# Reading a nanobody interface, one substitution at a time

The surface this nanobody covers is a patch of β-strands and adjoining loops, where aromatic and aliphatic side chains lie among charged ones. It belongs to a DUF3019 domain-containing protein from Pseudoalteromonas. All structures here, and the effect of every substitution, are computed rather than measured.

Target sequence: MNKYKYILMLLPLTAFAEPSELPFTLQPDQCVALEQGQSCFIDIKVKWQTKTKGDYCLFVDEVKTQCWQATKIGLWENELEMKTDVAFSLKDSKHQMIYSGKVQYAWIYKKRKNKAVRWRMF

Starting nanobody: QLQLVESGGGLVQPGGSLRLSCEASGFTFALNSMGWYRQAPGKQRELVAFISSVGTIKYADSVKGRFTISRDNAKNTVYLQMNSLRPEDTAIYYCAKIRSRPTTYDESAVDYWGKGTPVTVSS

Backbone model:
Amino acid sequence: MNKYKYILMLLPLTAFAEPSELPFTLQPDQCVALEQGQSCFIDIKVKWQTKTKGDYCLFVDEVKTQCWQATKIGLWENELEMKTDVAFSLKDSKHQMIYSGKVQYAWIYKKRKNKAVRWRMF
Amino acid sequence: QLQLVESGGGLVQPGGSLRLSCEASGFTFALNSMGWYRQAPGKQRELVAFISSVGTIKYADSVKGRFTISRDNAKNTVYLQMNSLRPEDTAIYYCAKIRSRPTTYDESAVDYWGKGTPVTVSS
């Protein structure tokens, strides 16, 4: 038997080419409620990396949420309740915006506005 | 490092008003549910008022229409405005950090308690 016949069957396991880490990720980036105005909950992971070691702070809807000192990578995890889009930003020690993103609030059905009971009046 | 510091308690006559404040630190206040509980002598702590991170509010039936919970995320502070106070409102009032998605609102829903501030309603 010719050993070349089996070479294609022994294709080297190409190492999974791991995609490069994106510099700023929000997982998940969407929360879908059944009706507009309902609270929607996610377990959010925010990962970031920069090229330069420094002091950085994560802001959630412009509220300073967590800071890291003397680093170029960070992870933040929390449960997030949403009724509107939530904005995320990473800023440096000079308050310069480094990254921004949002978790989108979406709904399937528009909010019902009234509960008037009319059937009892004929 | 997590802290909840209550203030604004004291002695007041029936029909009077007090405003309680609770300043939080050591966690992301704006993303967490907060509440006020109270404990009268010999009783369990009971929910007075709840406010979620998105402004969903609940009150105990005994305080509806008299008490108002609010929050200021910029100041990491939750408030309880107490109007038309009655002698049965006499208790130690506790600020609380409440877990997300509580199934009940008894003490088991609370992740962290403040030290409490006494409120006495008496002539």
């Amino acid at each position: 038997m010719n050993k070349y016949k089996y070479i294609l069957m022994l294709l080297p396991l190409t190492a999974f080419a791991e995609p490069s880490e994106l510099p700023f990720t929000l997982q998940p980036d969407q929360c879908v409620a059944l009706e507009q105005g309902q609270s929607c909950f996610i377990d959010i992971k925010v990962k970031w990396q920069t090229k330069t070691k420094g002091d950085y702070c994560l802001f959630v809807d412009e509220v300073k949420t967590q800071c890291w000192q003397a680093t170029k990578i960070g992870l933040w995890e929390n449960e997030l309740e949403m009724k509107t889009d939530v904005a995320f930003s990473l800023k440096d020690s000079k308050h310069q915006m480094i990254y921004s993103g949002k978790v989108q609030y979406a709904w399937i059905y528009k909010k019902r506005k009234n509960k008037a009971v009319r059937w009892r009046m004929f | 490092q997590l802290q909840l510091v209550e203030s604004g308690g004291g002695l007041v006559q029936p029909g009077g008003s007090l405003r309680l404040s609770c300043e939080a630190s050591g966690f992301t206040f704006a993303l967490n549910s907060m509440g006020w509980y109270r404990q009268a002598p010999g009783k369990q702590r009971e929910l007075v008022a709840f406010i979620s991170s998105v402004g969903t509010i609940k009150y105990a039936d005994s305080v509806k229409g008299r008490f108002t919970i609010s929050r200021d995320n910029a100041k990491n502070t939750v408030y309880l405005q107490m109007n038309s106070l009655r002698p049965e409102d006499t208790a130690i009032y506790y600020c609380a950090k409440i877990r997300s998605r509580p199934t009940t609102y008894d003490e088991s829903a609370v992740d962290y308690w403040g030290k409490g501030t006494p409120v006495t309603v008496s002539s």

Residues are numbered sequentially along each chain, not by an antibody scheme. Each step makes one substitution in the current lead, the best nanobody so far, and is judged against it.

## 1. R101Y

What happens if tyrosine replaces this CDR3 arginine?

Prediction: R101Y is expected to hurt badly. The arginine rests against target F41 and forms a salt bridge with target E79, while the variant cannot be placed reliably. A ring might suit F41, but tyrosine has no positive charge to offer the glutamate.

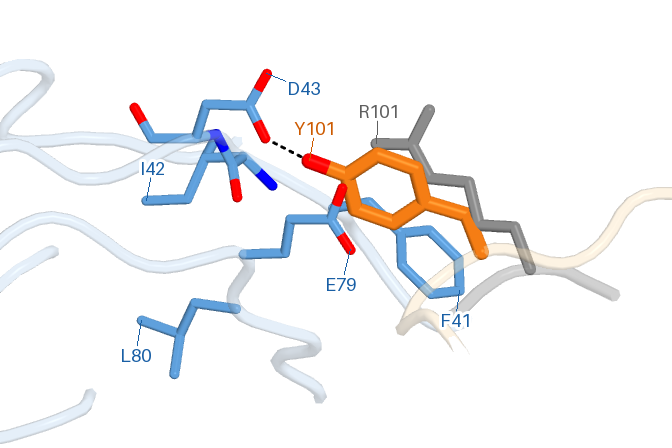
R101Y near target F41, E79 and L80, with the old side chain gray, the new one orange and target residues blue. The close-ups each come from a single predicted structure, whose polar contacts are dashed; the description keeps to bonds found in a majority of the models.

## 2. T56S

Does removing a methyl group from this CDR2 threonine matter?

Prediction: T56S should make little difference, so the current lead stays. Threonine only grazes target S39, E81 and K83. Serine gains a hydrogen bond to K83, but binder S100 stops packing against target E79, and the two changes may cancel.

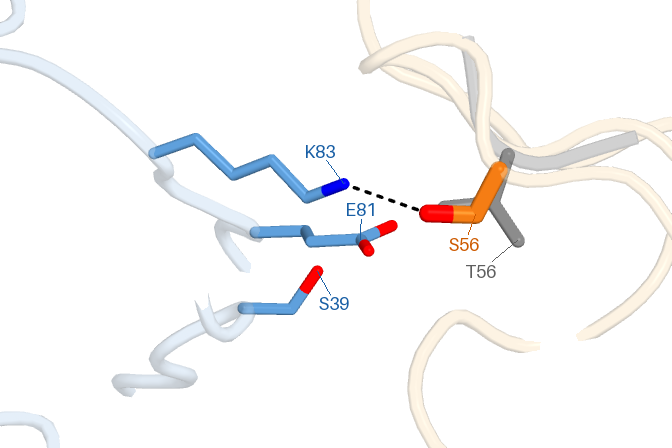
T56S beside target S39, E81 and K83.

## 3. L31N

In CDR1, how does asparagine compare with the similarly sized leucine?

Prediction: L31N is expected to do considerable harm. Leucine lies against target V60 and W76, and with asparagine no dependable arrangement emerges. A polar amide is probably a poor partner for these hydrophobic side chains.

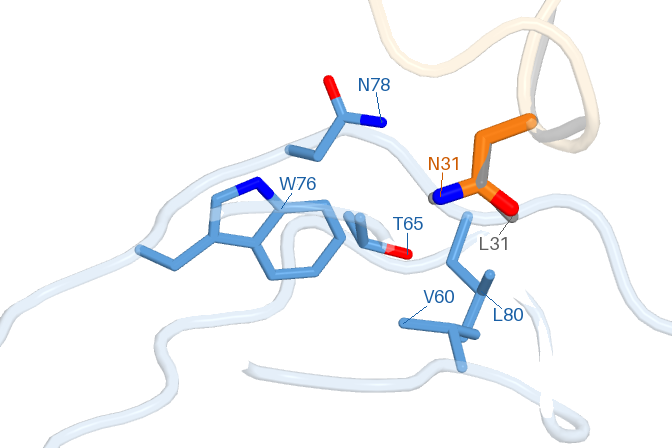
L31N laid onto the earlier design's pose, near target V60, T65 and W76.

## 4. S53N

What if CDR2's S53 grows into an asparagine?

Prediction: S53N is expected to hurt. Serine makes only glancing contact with target E81, and the variant's placement is uncertain, so the contacts leave this loss unexplained.

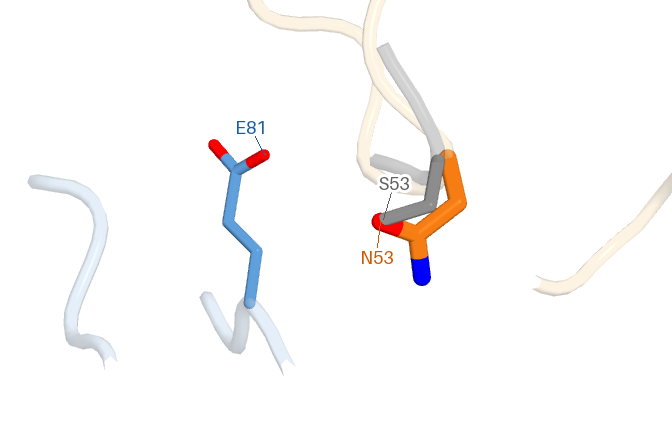
S53N next to target E81.

## 5. S53R

And if the same serine becomes arginine?

Prediction: S53R is expected to help greatly, and it enters the current lead. Where serine hardly reached the target, arginine forms a salt bridge with D61, packs against L80 and E81, and hydrogen-bonds to the E81 backbone. Its long stem and charged tip appear well matched to this acidic, partly hydrophobic spot.

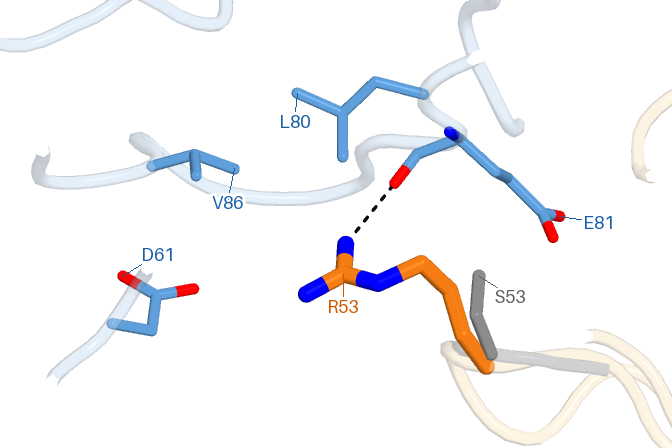
S53R among target D61, L80, E81 and V86.

## 6. V54I

Next door in CDR2, what does one extra carbon do?

Prediction: V54I should hurt severely. Valine and isoleucine both sit against target E81, M82 and K83. Binder T56 gains a hydrogen bond to E81, but binder R53 loses its packing there. The added bulk may shift the loop, though these modest changes hardly explain so large a loss.

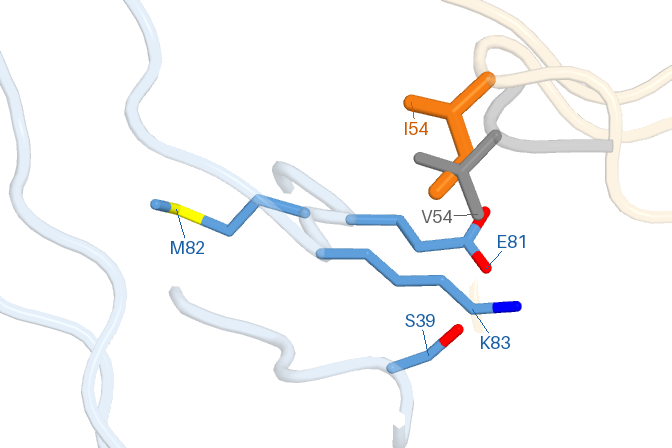
V54I with target E81, M82 and K83.

## 7. V54R

How does arginine fare in place of that valine?

Prediction: Substantial harm is expected from V54R. Valine's fit against target E81, M82 and K83 gives way to a complex that cannot be modelled with confidence. Arginine could in principle pair with E81, but it may be too large here, or repelled by K83.

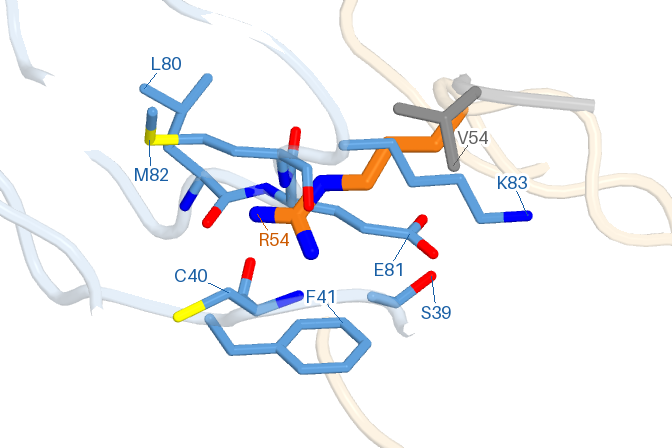
V54R overlaid on the earlier design's pose, by target E81, M82 and K83.

## 8. L31Q

Back in CDR1, what comes of exchanging leucine for glutamine?

Prediction: L31Q is expected to hurt a great deal. In the current lead, leucine contacts target V60, T65 and W76. Glutamine keeps V60 and hydrogen-bonds to T65 but gives up W76, while binder V54 loses target M82. The new bond apparently cannot repay the lost hydrophobic packing.

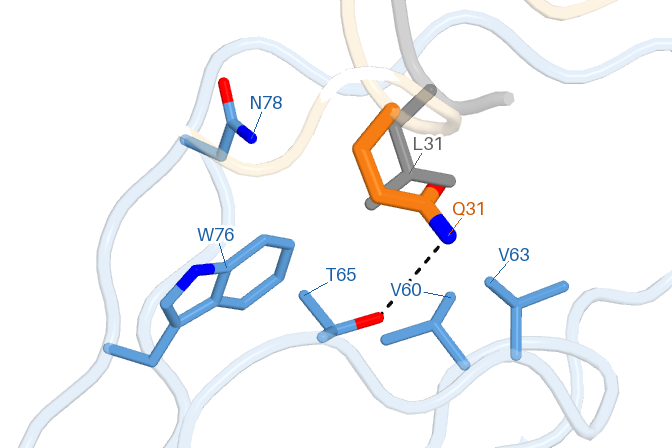
L31Q alongside target V60, T65 and W76.

## 9. S52H

What follows when CDR2's S52 becomes histidine?

Prediction: S52H should be very damaging. The serine hydroxyl hydrogen-bonds to target E81, whereas the histidine variant finds no convincing position on the target. The ring may be too bulky to make that bond in the same space.

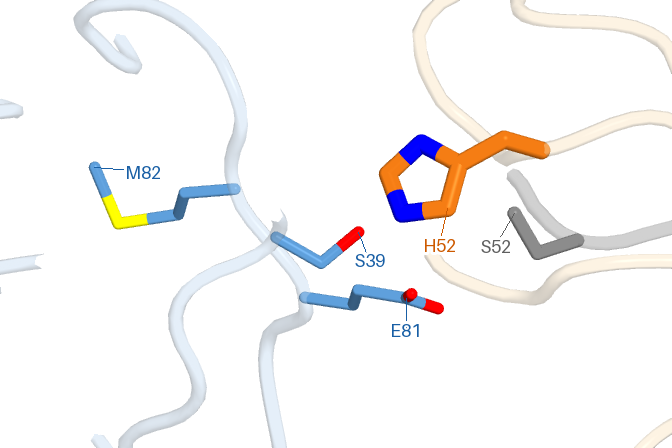
S52H near target S39, E81 and M82.

## 10. T56N

How does an amide compare with a hydroxyl at CDR2 position 56?

Prediction: T56N is expected to help, and it is carried forward with S53R. Threonine merely brushes target S39, E81 and K83, while asparagine hydrogen-bonds to all three. Its amide reaches farther and has separate donor and acceptor groups, which likely suits this polar cluster.

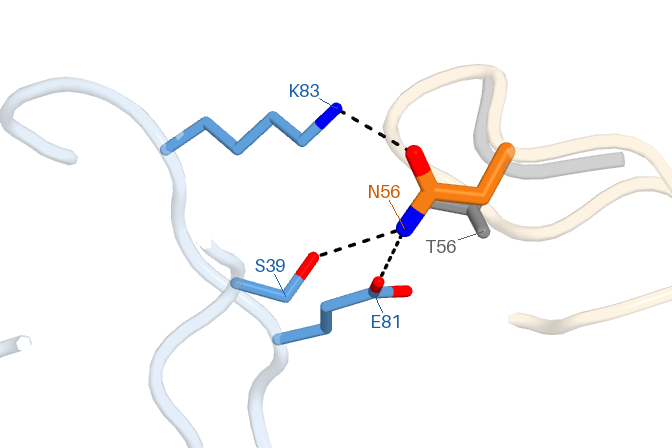
T56N with target S39, E81 and K83.

## 11. R53K

What changes if lysine supplies the positive charge at position 53?

Prediction: R53K is expected to hurt sharply. Arginine ties together target D61, L80 and E81, but lysine yields no trustworthy complex. Charge alone seems insufficient, and arginine's flat guanidinium group, with its several hydrogen-bond donors, may be what fits.

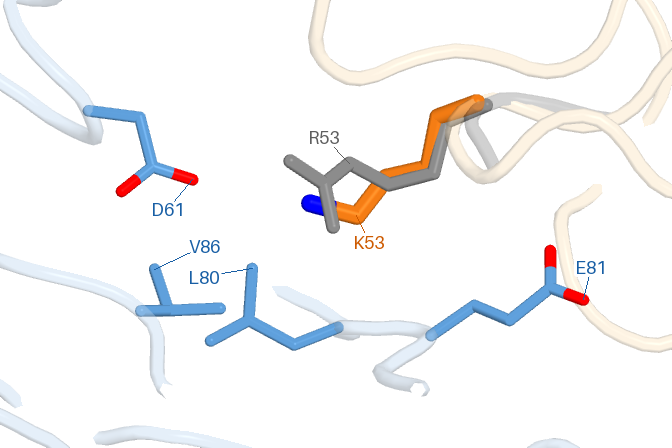
R53K amid target D61, L80, E81 and V86.

## 12. S100V

In CDR3, what is the effect of trading serine for valine?

Prediction: S100V should help, and it joins S53R and T56N in the current lead. By this step, serine simply packs against target E79. Valine keeps that contact and adds target F41, plausibly because its methyl groups offer the aromatic ring a nonpolar surface.

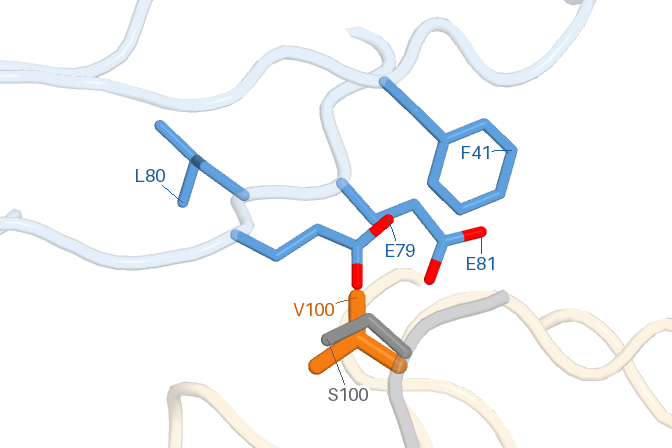
S100V beside target F41, E79, L80 and E81.

## 13. L31E

Suppose CDR1's leucine becomes a negatively charged glutamate: what then?

Prediction: L31E is expected to do serious harm. Leucine covers target V60 and W76, and the variant has no well-defined placement. Stripping water from a carboxylate to set it against that nonpolar patch is probably costly.

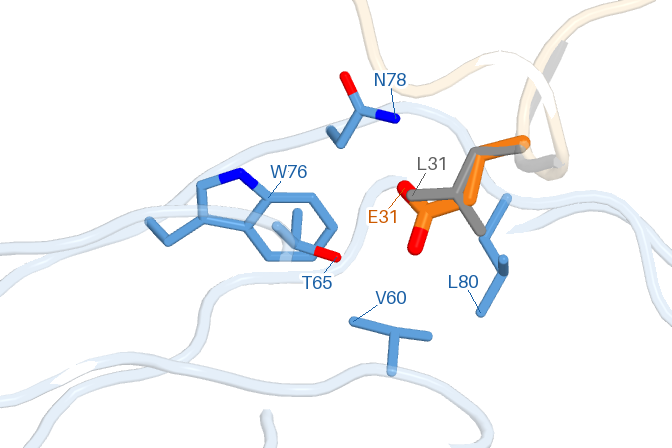
L31E superimposed on the earlier design's pose, near target V60, T65 and W76.

## 14. R53T

How does a short, branched threonine do at CDR2 position 53?

Prediction: R53T is expected to hurt. Threonine makes hydrogen bonds with target E81, including through backbone, but lacks arginine's salt bridge to target D61 and its packing against L80 and E81. The hydrogen bonds may cushion the loss.

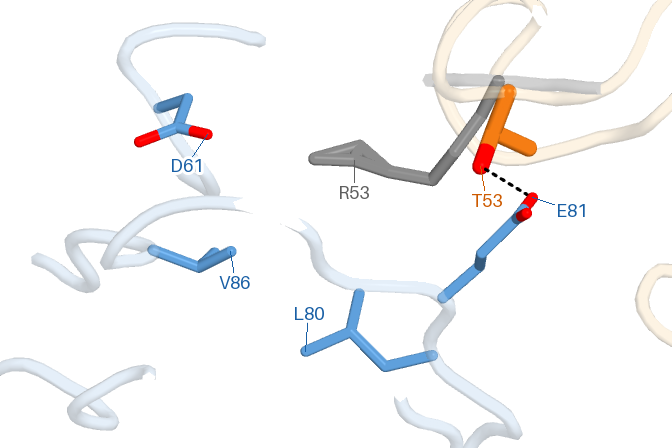
R53T with target D61, L80, E81 and V86.

## 15. R53N

What does asparagine do at position 53, now that it replaces arginine?

Prediction: R53N should hurt heavily. Arginine's contacts with target D61, L80 and E81 dwindle to a faint touch on E81, presumably because asparagine is short and uncharged. Binder R101 regains a salt bridge with target E79, absent from the current lead, but this does not compensate.

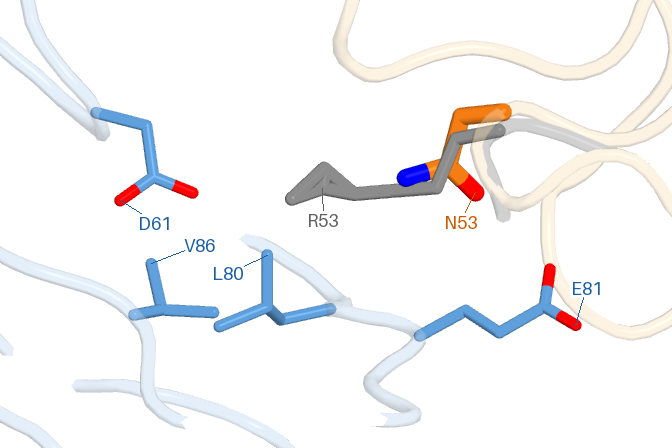
R53N near target D61, L80, E81 and V86.

## 16. R53Y

And what about an aromatic tyrosine in that arginine's place?

Prediction: Major harm is expected from R53Y. Tyrosine retains the packing and backbone hydrogen bond with target E81 but engages neither D61 nor L80. Binder V100 picks up E81, yet binder L31 loses target W76 and binder V54 loses target M82, suggesting that the ring disturbs the wider fit.

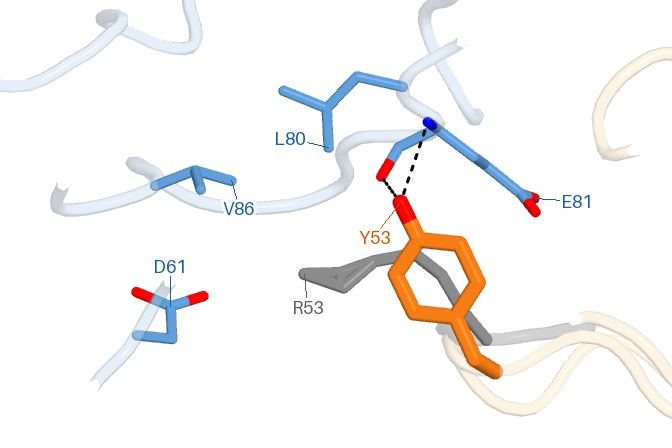
R53Y among target D61, L80, E81 and V86.

## The resulting design

The best design overall carries S53R+T56N+S100V. Together, these substitutions are expected to help greatly relative to the start, and the interface is modelled with confidence.

Final sequence: QLQLVESGGGLVQPGGSLRLSCEASGFTFALNSMGWYRQAPGKQRELVAFISRVGNIKYADSVKGRFTISRDNAKNTVYLQMNSLRPEDTAIYYCAKIRVRPTTYDESAVDYWGKGTPVTVSS

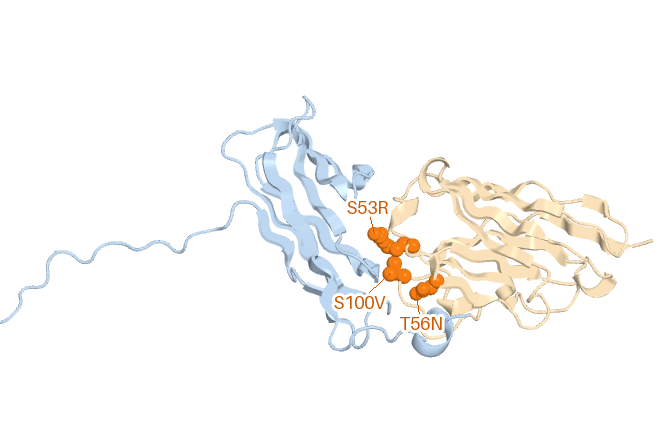
The whole final complex, with the target pale blue, the binder pale orange and the side chains of S53R+T56N+S100V as orange spheres.

## What does this target want from a binder?

The predictions favor a CDR2 gathered around target E81. That means a small serine at 52 to hydrogen-bond with it, and arginine at 53 to span target D61, L80 and E81. It also means a compact valine at 54 against target E81, M82 and K83, and asparagine at 56 to bond with target S39, E81 and K83.

In the other loops, they favor covering the target's hydrophobic side chains, with leucine at 31 on V60 and W76, and valine at 100 on F41 as well as nearby E79. Binder R101 also rests on F41 and is preferred to tyrosine, although its salt bridge is missing from the final model.

They argue against amides or an acid at 31, histidine at 52, larger side chains at 54, and every tested alternative to arginine at 53, even lysine.